Scientist: The target is the flagellar basal body rod protein FlgB from Eubacteriales, with this sequence: MALFDTNSFRIAEQGLKLLSQQQAVIAQNIANQDTPDYKAKYLYFAGVLRDKLDEAGQKTGTKRLELASVIHTDETTADQPDGNNVDADTQEALFAKNAIQYEALINQINSEFTMMRTAMRRS

The starting minibinder is: MTLKEELEEEQEAYQERVEIFAQLVEKVEEMLKNGGGFKARRKLKKIKKDQLELKAKFIEALEKVEEMIEIVEAQ

A model of the two together, with the target as the first chain:
Amino acid sequence: MALFDTNSFRIAEQGLKLLSQQQAVIAQNIANQDTPDYKAKYLYFAGVLRDKLDEAGQKTGTKRLELASVIHTDETTADQPDGNNVDADTQEALFAKNAIQYEALINQINSEFTMMRTAMRRS
Amino acid sequence: MTLKEELEEEQEAYQERVEIFAQLVEKVEEMLKNGGGFKARRKLKKIKKDQLELKAKFIEALEKVEEMIEIVEAQ
Repeated sequence: MALFDTNSFRIAEQGLKLLSQQQAVIAQNIANQDTPDYKAKYLYFAGVLRDKLDEAGQKTGTKRLELASVIHTDETTADQPDGNNVDADTQEALFAKNAIQYEALINQINSEFTMMRTAMRRS
Repeated sequence: MTLKEELEEEQEAYQERVEIFAQLVEKVEEMLKNGGGFKARRKLKKIKKDQLELKAKFIEALEKVEEMIEIVEAQ
């Protein structure tokens, strides 16, 4: 049995990694809100199915749900007079949303660890 | 893989996540040193505070994994 191999647990952990990368992107946008010609960047991610590999690295014939991401530079939003298109209030709101999602995932993982620890001590 | 080996992999993963947050905080601190307007600096300080709070939750997760390893080693 792979205790930490459920889709729910794996997706939460992958989500934490991508949400961390998203925080860095949002912070970079905010730091560059006064930089001439700077274009806001956004990290998007979605679930994809990938081949499941065995311990030897061979395809098993089954699929796993994984998260994949892409960073997109927004070159289509209307520019401010200095060529910058960062809306700092929007970036702050995106960070707040990111932080809420992040806390929800880490709390879910902590709850799963607590349940596993309790089960291990009762056995 | 054994349960202990699975827990040790999680321990390593969460140690890495604590380090990632330390690096994220360090990057925000570098942005603060490089200047910017009052509004940008205030928003970056708020981001840094929130990142430190999230880092503390990773440390909590790491502590639980370490406790589970201790349970396995005692059995």

Colleague: All structures and outcomes here are computational predictions about the binding interface, not measurements.

Scientist: The first trial puts Y14R/K57N into the binder. What should that do to complex formation?

Colleague: It is predicted to be disfavoured, so the start remains the current lead. Tyr14, on binder helix 1, hydrogen-bonds to target Glu13 and rests against Ile109 and Phe113. Lys57, on helix 2, forms a salt bridge with target Glu103. The variant has no reliable pose, and either substitution could be responsible.

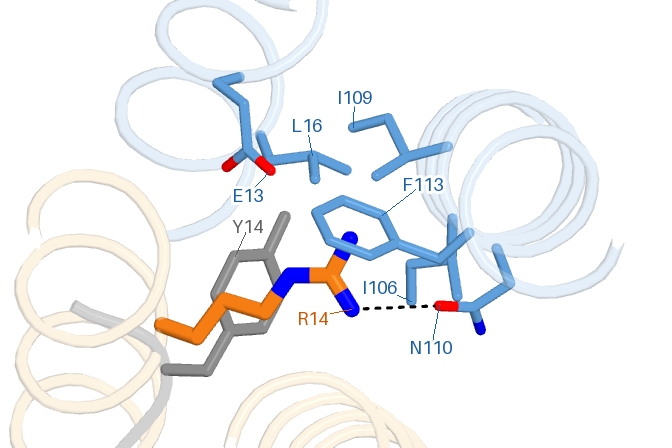
Y14R, with the old side chain in gray, the new in orange, and target residues including Glu13, Ile109 and Phe113 in blue. In every panel, a dashed line is a polar contact in that particular model; a bond that most other predictions lack is treated as absent in the text.

Scientist: How would you sum up F21I?

Colleague: A large predicted decline. Phe21 on binder helix 1 lies against target Tyr102. The isoleucine variant cannot be placed confidently, but a shorter, branched side chain may be unable to replace that aromatic contact.

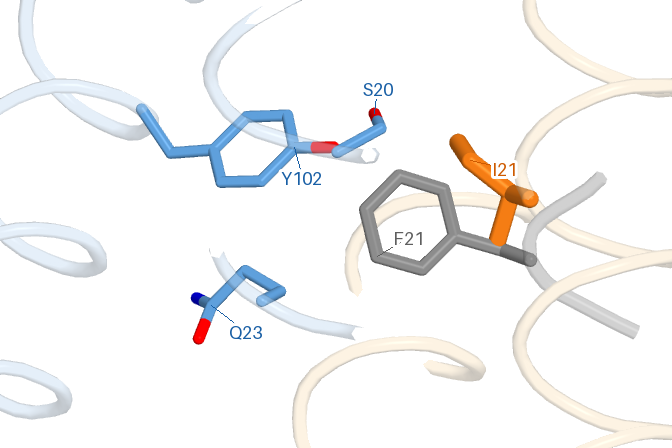
F21I beside target Ser20, Gln23 and Tyr102.

Scientist: Is Q51N an improvement over the current lead?

Colleague: No, it's a predicted step backward. Gln51 on binder helix 2 hydrogen-bonds to target Gln23. Asparagine has the same amide but is one carbon shorter, so it may not reach, though there is no dependable structure to check.

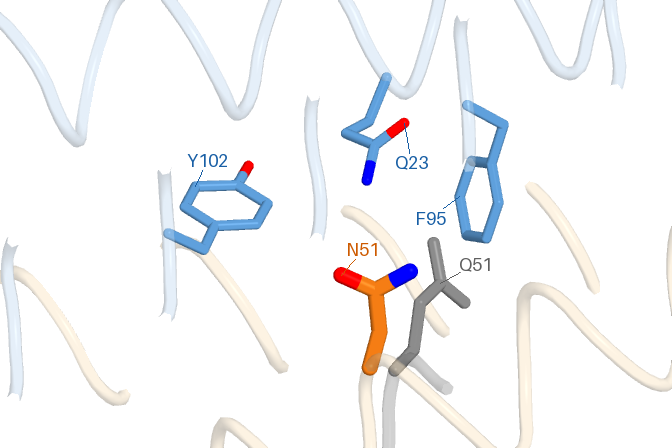
Q51N with target Gln23, Phe95 and Tyr102.

Scientist: In what direction, if any, would L3K move binding?

Colleague: Downward, in the prediction. Binder Leu3, at the start of helix 1, touches the target's own Leu3. Lysine would bring a charge to that hydrophobic contact, although its position is uncertain.

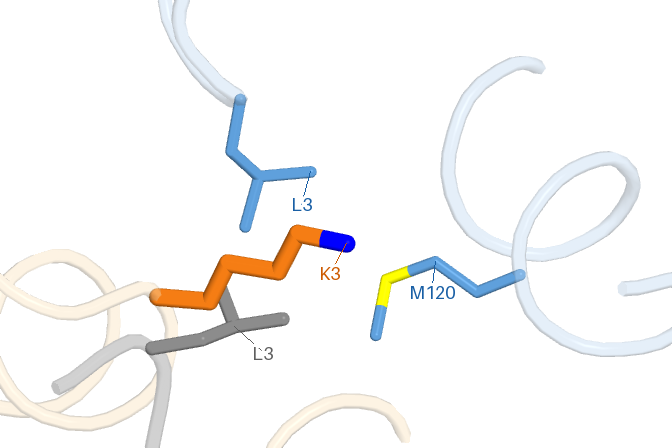
L3K near target Leu3 and Met120.

Scientist: What does K57H do to complex formation?

Colleague: It is predicted to be disfavoured. Binder Lys57 lies along target Ile106 while pairing with Glu103. Histidine is shorter and mostly neutral, so it probably gives up the salt bridge, but no trustworthy pose confirms that.

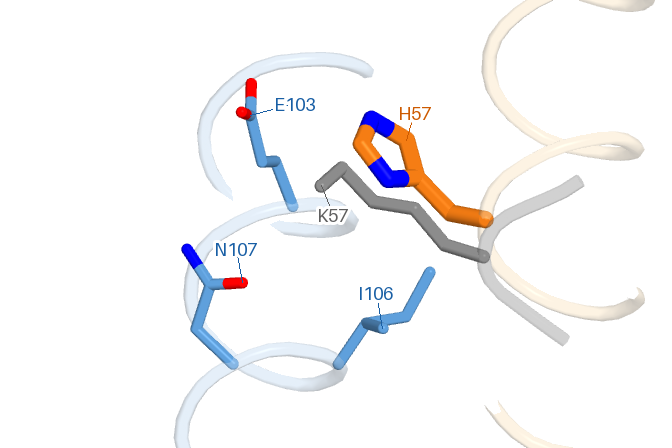
K57H with target Glu103, Ile106 and Asn107.

Scientist: And K57Y, in brief?

Colleague: A large predicted decline. The new geometry is again unresolved, but tyrosine removes the positive charge and adds a bulky ring. Every replacement tried for binder Lys57 fits the idea that a long, flexible cation suits this spot.

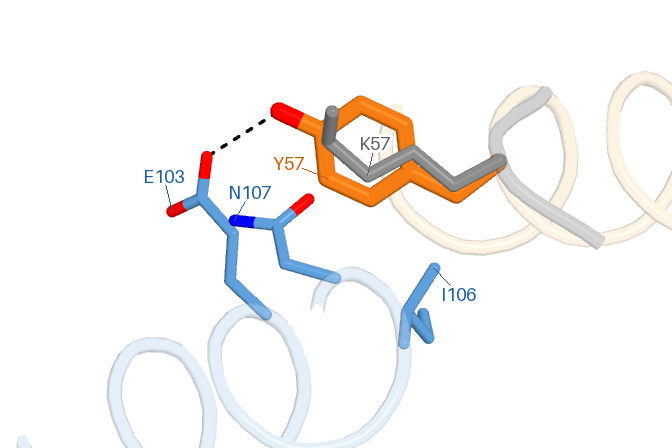
K57Y with target Glu103, Ile106 and Asn107.

Scientist: Does E53R improve on the current lead, which is still the start?

Colleague: Yes, it's a predicted improvement, and it becomes the current lead. Glu53 on binder helix 2 has no steady target contact, whereas arginine forms a salt bridge with target Glu103. That acid seems to welcome another positive partner. Binder Lys64 also gains a hydrogen bond to the backbone of target Asn110.

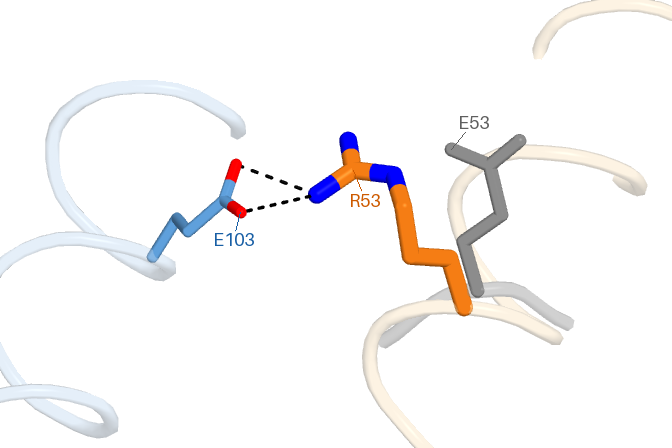
E53R and target Glu103.

Scientist: Which way, if any, does L24N shift binding?

Colleague: Sharply downward, as modelled. Leu24 on binder helix 1 covers the small target residues Ser20 and Ala24, while asparagine only grazes that alanine. Binder Leu44 also loses target Ala27. A short polar group probably fills this space poorly.

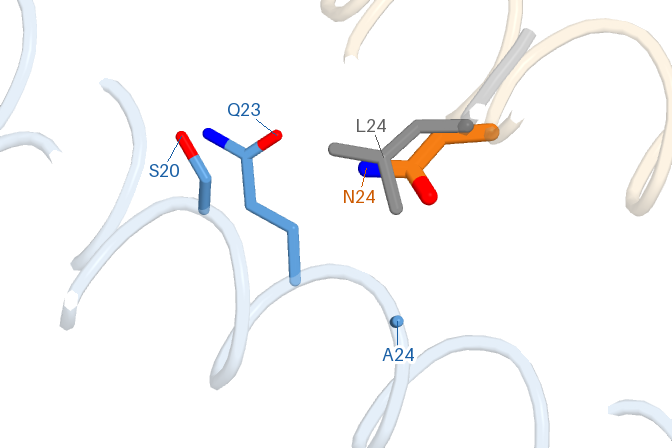
L24N beside target Ser20, Gln23 and Ala24.

Scientist: What do you expect of complex formation with E10H/D50I?

Colleague: It is predicted to be favoured, and both substitutions join the current lead. On binder helix 1, Glu10 sits near the like charge of target Glu13. Histidine removes that charge and contacts target Phe4, Phe9 and Phe113. On binder helix 2, Ile50 meets target Phe95 as aspartate does, but offers the ring a hydrophobic partner. Either change could explain the gain.

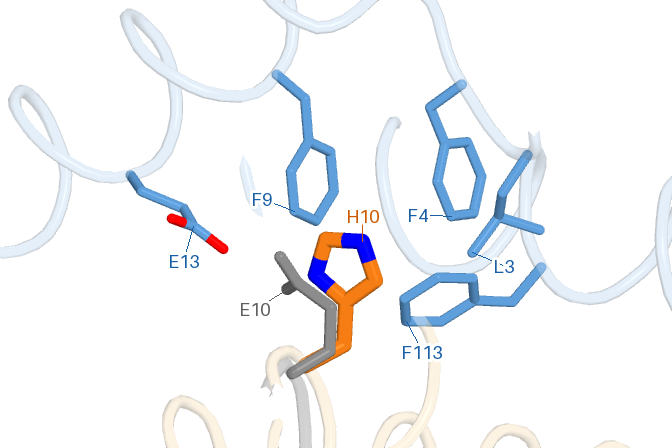
E10H among target Phe4, Phe9, Glu13 and Phe113.

Scientist: What's the short verdict on A40E/I47L?

Colleague: A large predicted decline. On binder helix 2, Ala40 touches Gln33 in a target loop, and Ile47 touches target Phe95. Glutamate adds bulk and charge, and leucine moves a branch point. Without a credible pose, the cause stays open.

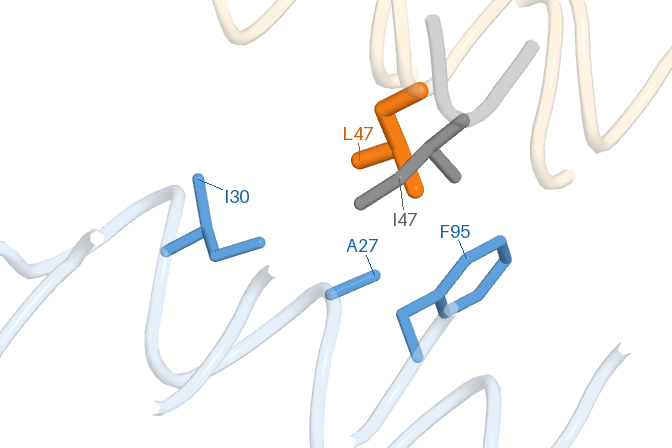
I47L with target Ala27, Ile30 and Phe95.

Scientist: Is Q51F/L54K better than the current lead?

Colleague: No, it's computed to be a step backward. Both sit on binder helix 2. Phe51 still touches target Gln23 and Phe95 but loses the hydrogen bond to Gln23. Binder Lys54 gains a salt bridge with target Glu103 while giving up leucine's contact with Tyr102. Either loss may outweigh the added charge pair.

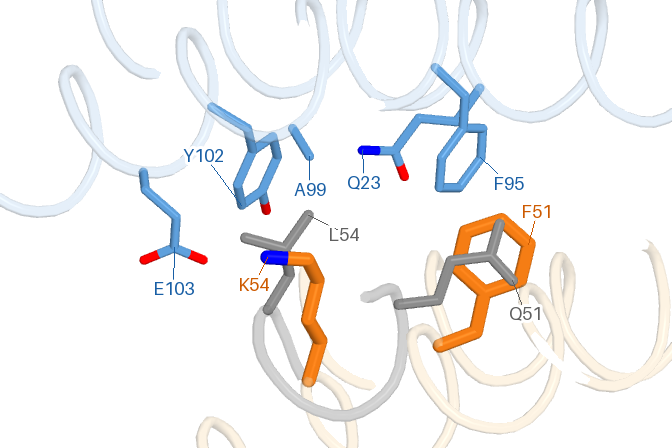
Q51F/L54K with target Gln23, Phe95, Tyr102 and Glu103.

Scientist: Where would R17L/K64E take binding?

Colleague: It is predicted to stay about where it is, so the current lead is unchanged. On binder helix 1, Arg17 touches target Lys17, and leucine reaches target Leu16 too. On binder helix 2, Glu64 gains a salt bridge with target Arg117 but drops lysine's hydrogen bonds to Asn110 and its contact with Phe113. The effects may cancel.

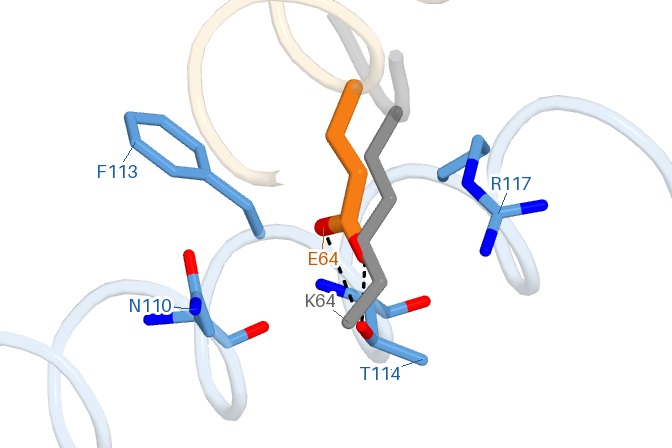
K64E with target Asn110, Phe113, Thr114 and Arg117.

Scientist: How does K64M affect complex formation?

Colleague: It is predicted to leave it essentially unaffected, and is not carried forward. Methionine lies against target Asn110, Phe113, Thr114 and Arg117. That broader packing seems to make up for losing lysine's hydrogen bonds to Asn110 and Thr114.

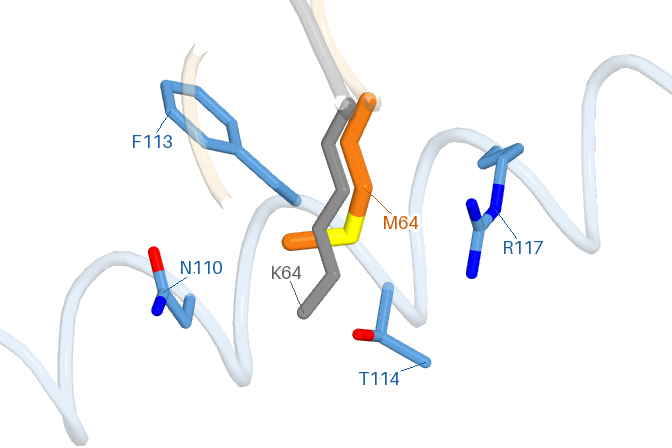
K64M with target Asn110, Phe113, Thr114 and Arg117.

Scientist: Describe the consequence of L24I.

Colleague: Decline, by prediction. In the current lead, binder Leu24 rests on target Ala24, whereas isoleucine just brushes target Ser20. Since asparagine also fares poorly here, leucine's shape probably matters along with its hydrophobicity.

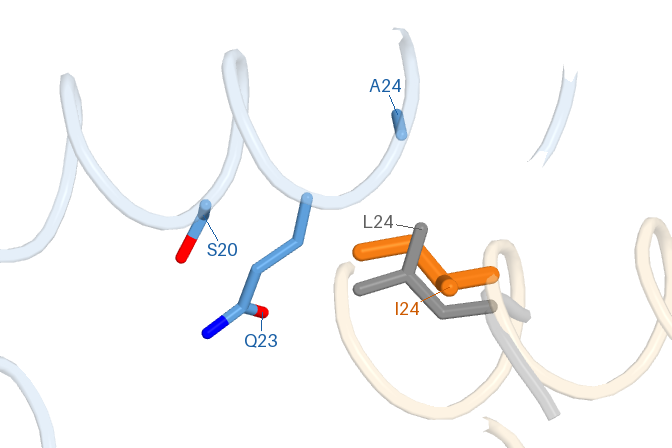
L24I beside target Ser20, Gln23 and Ala24.

Scientist: Is R17L alone an improvement?

Colleague: Yes, a predicted improvement, and it enters the current lead. Leucine again adds target Leu16 to the contact with Lys17, and binder Glu16 gains a salt bridge with that lysine. A hydrophobic side chain likely suits this site better than a second positive charge. This also suggests that K64E offsets the benefit in the paired trial.

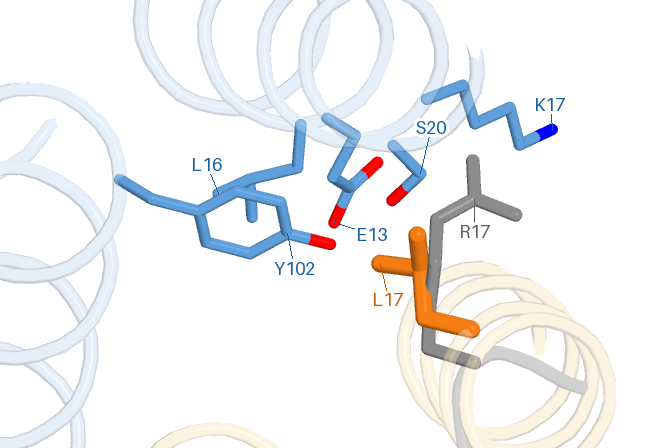
R17L with target Glu13, Leu16, Lys17 and Ser20.

Scientist: In what direction, if any, does L17W/K43H move binding?

Colleague: Steeply downward, in the prediction. Tryptophan still touches target Leu16 and Lys17, but binder Glu16 loses its salt bridge. On binder helix 2, Lys43 forms salt bridges with target Asp89 and Glu92. Histidine keeps the packing and hydrogen-bonds to Glu92, but forms neither bridge. Lost charge pairing is a plausible cause, though neither substitution is tested alone.

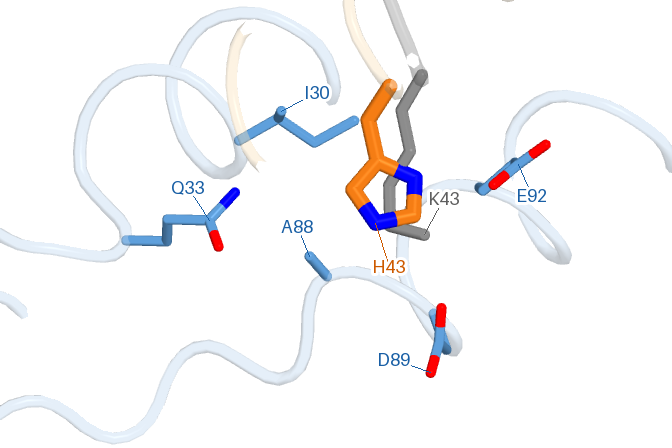
K43H among target Ile30, Ala88, Asp89 and Glu92.

Scientist: What is the outlook for complex formation with A40D/V65Y?

Colleague: It is predicted to be strongly disfavoured. On binder helix 2, Asp40 adds a hydrogen bond to target Gln33 but brings its charge close to target Asp34. Further along, binder Tyr65 touches target Phe113 as valine does, yet binder His10 and Tyr14 both lose that ring. Repulsion, crowding or both could be at work.

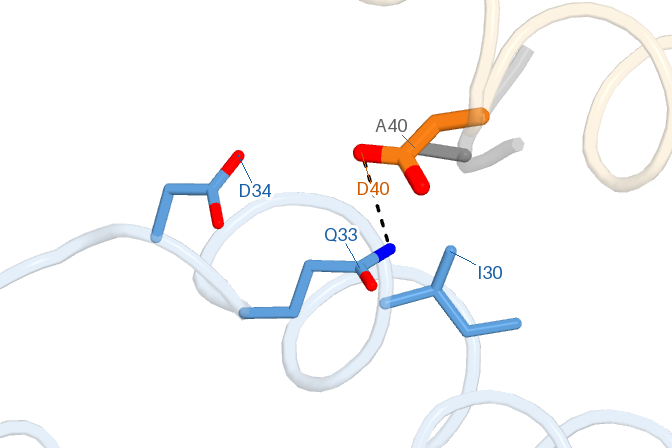
A40D near target Ile30, Gln33 and Asp34.

Scientist: And L17K?

Colleague: Decline, as computed. Like leucine, lysine contacts target Leu16 and Lys17, but the salt bridge from binder Glu16 disappears. As with the original arginine, a positive charge seems ill suited to sitting beside the target's lysine.

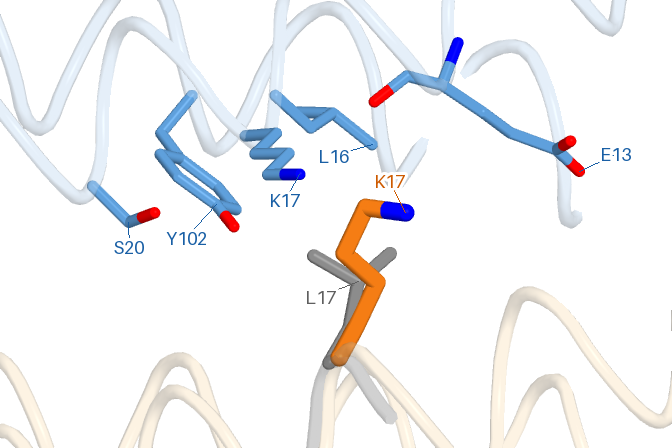
L17K with target Glu13, Leu16, Lys17 and Ser20.

Scientist: Does F58N improve on the current lead?

Colleague: Yes, it's a predicted improvement, and it is kept. Phe58 on binder helix 2 contacts target Leu16, Tyr102 and Ile106. Asparagine retains only Tyr102 but hydrogen-bonds to it. Meanwhile binder Tyr14 reaches target Ile106, and binder Phe21 reaches target Ser20 and Gln23. The smaller side chain may let those rings settle closer.

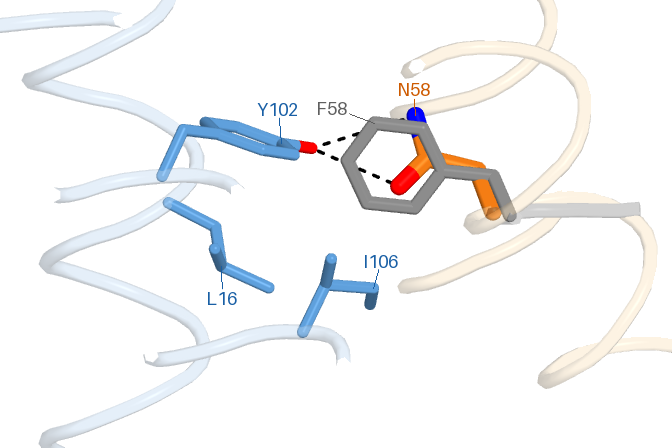
F58N with target Leu16, Tyr102 and Ile106.

Scientist: Which design ranks best overall?

Colleague: The one carrying E10H/R17L/D50I/E53R/F58N. It is predicted to bind far better than the start, and its interface is modelled with confidence: MTLKEELEEHQEAYQELVEIFAQLVEKVEEMLKNGGGFKARRKLKKIKKIQLRLKAKNIEALEKVEEMIEIVEAQ

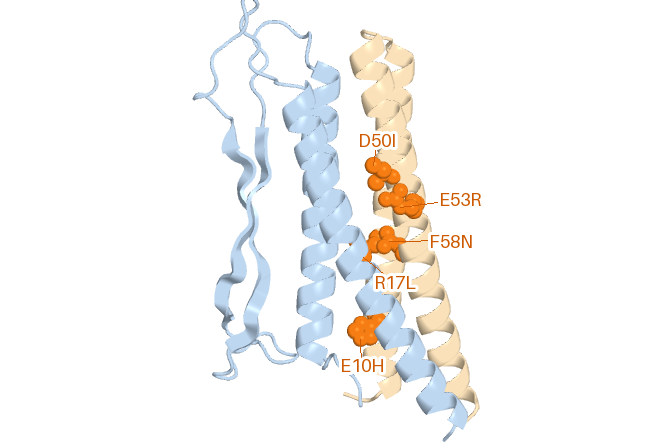
The whole final complex, with the target in pale blue, the binder in pale orange and the side chains that differ from the start as orange spheres.

Scientist: So what does this target want from a binder?

Colleague: On binder helix 1, the predictions favour aromatic rings at 14 and 21, against target Phe113 and Tyr102 respectively, and leucines at 17 and 24. On binder helix 2, they favour amides that can hydrogen-bond, with Gln51 reaching target Gln23 and Asn58 reaching target Tyr102. They also favour long cations facing the target's acids: binder Lys43 for Asp89 and Glu92, and binder Arg53 and Lys57 for Glu103. Binder His10 and Ile50, tested only together, are preferred over acids beside the target's phenylalanines, while position 64 accepts lysine or methionine.

The predictions argue against a positive charge at binder position 3 or 17, a shorter or differently branched side chain at 21, 24 or 51, and a ring at 57. Paired trials also cast doubt on an acid at binder position 40 and on replacing binder Lys43, Ile47, Leu54 or Val65, though they cannot single out any one of those changes.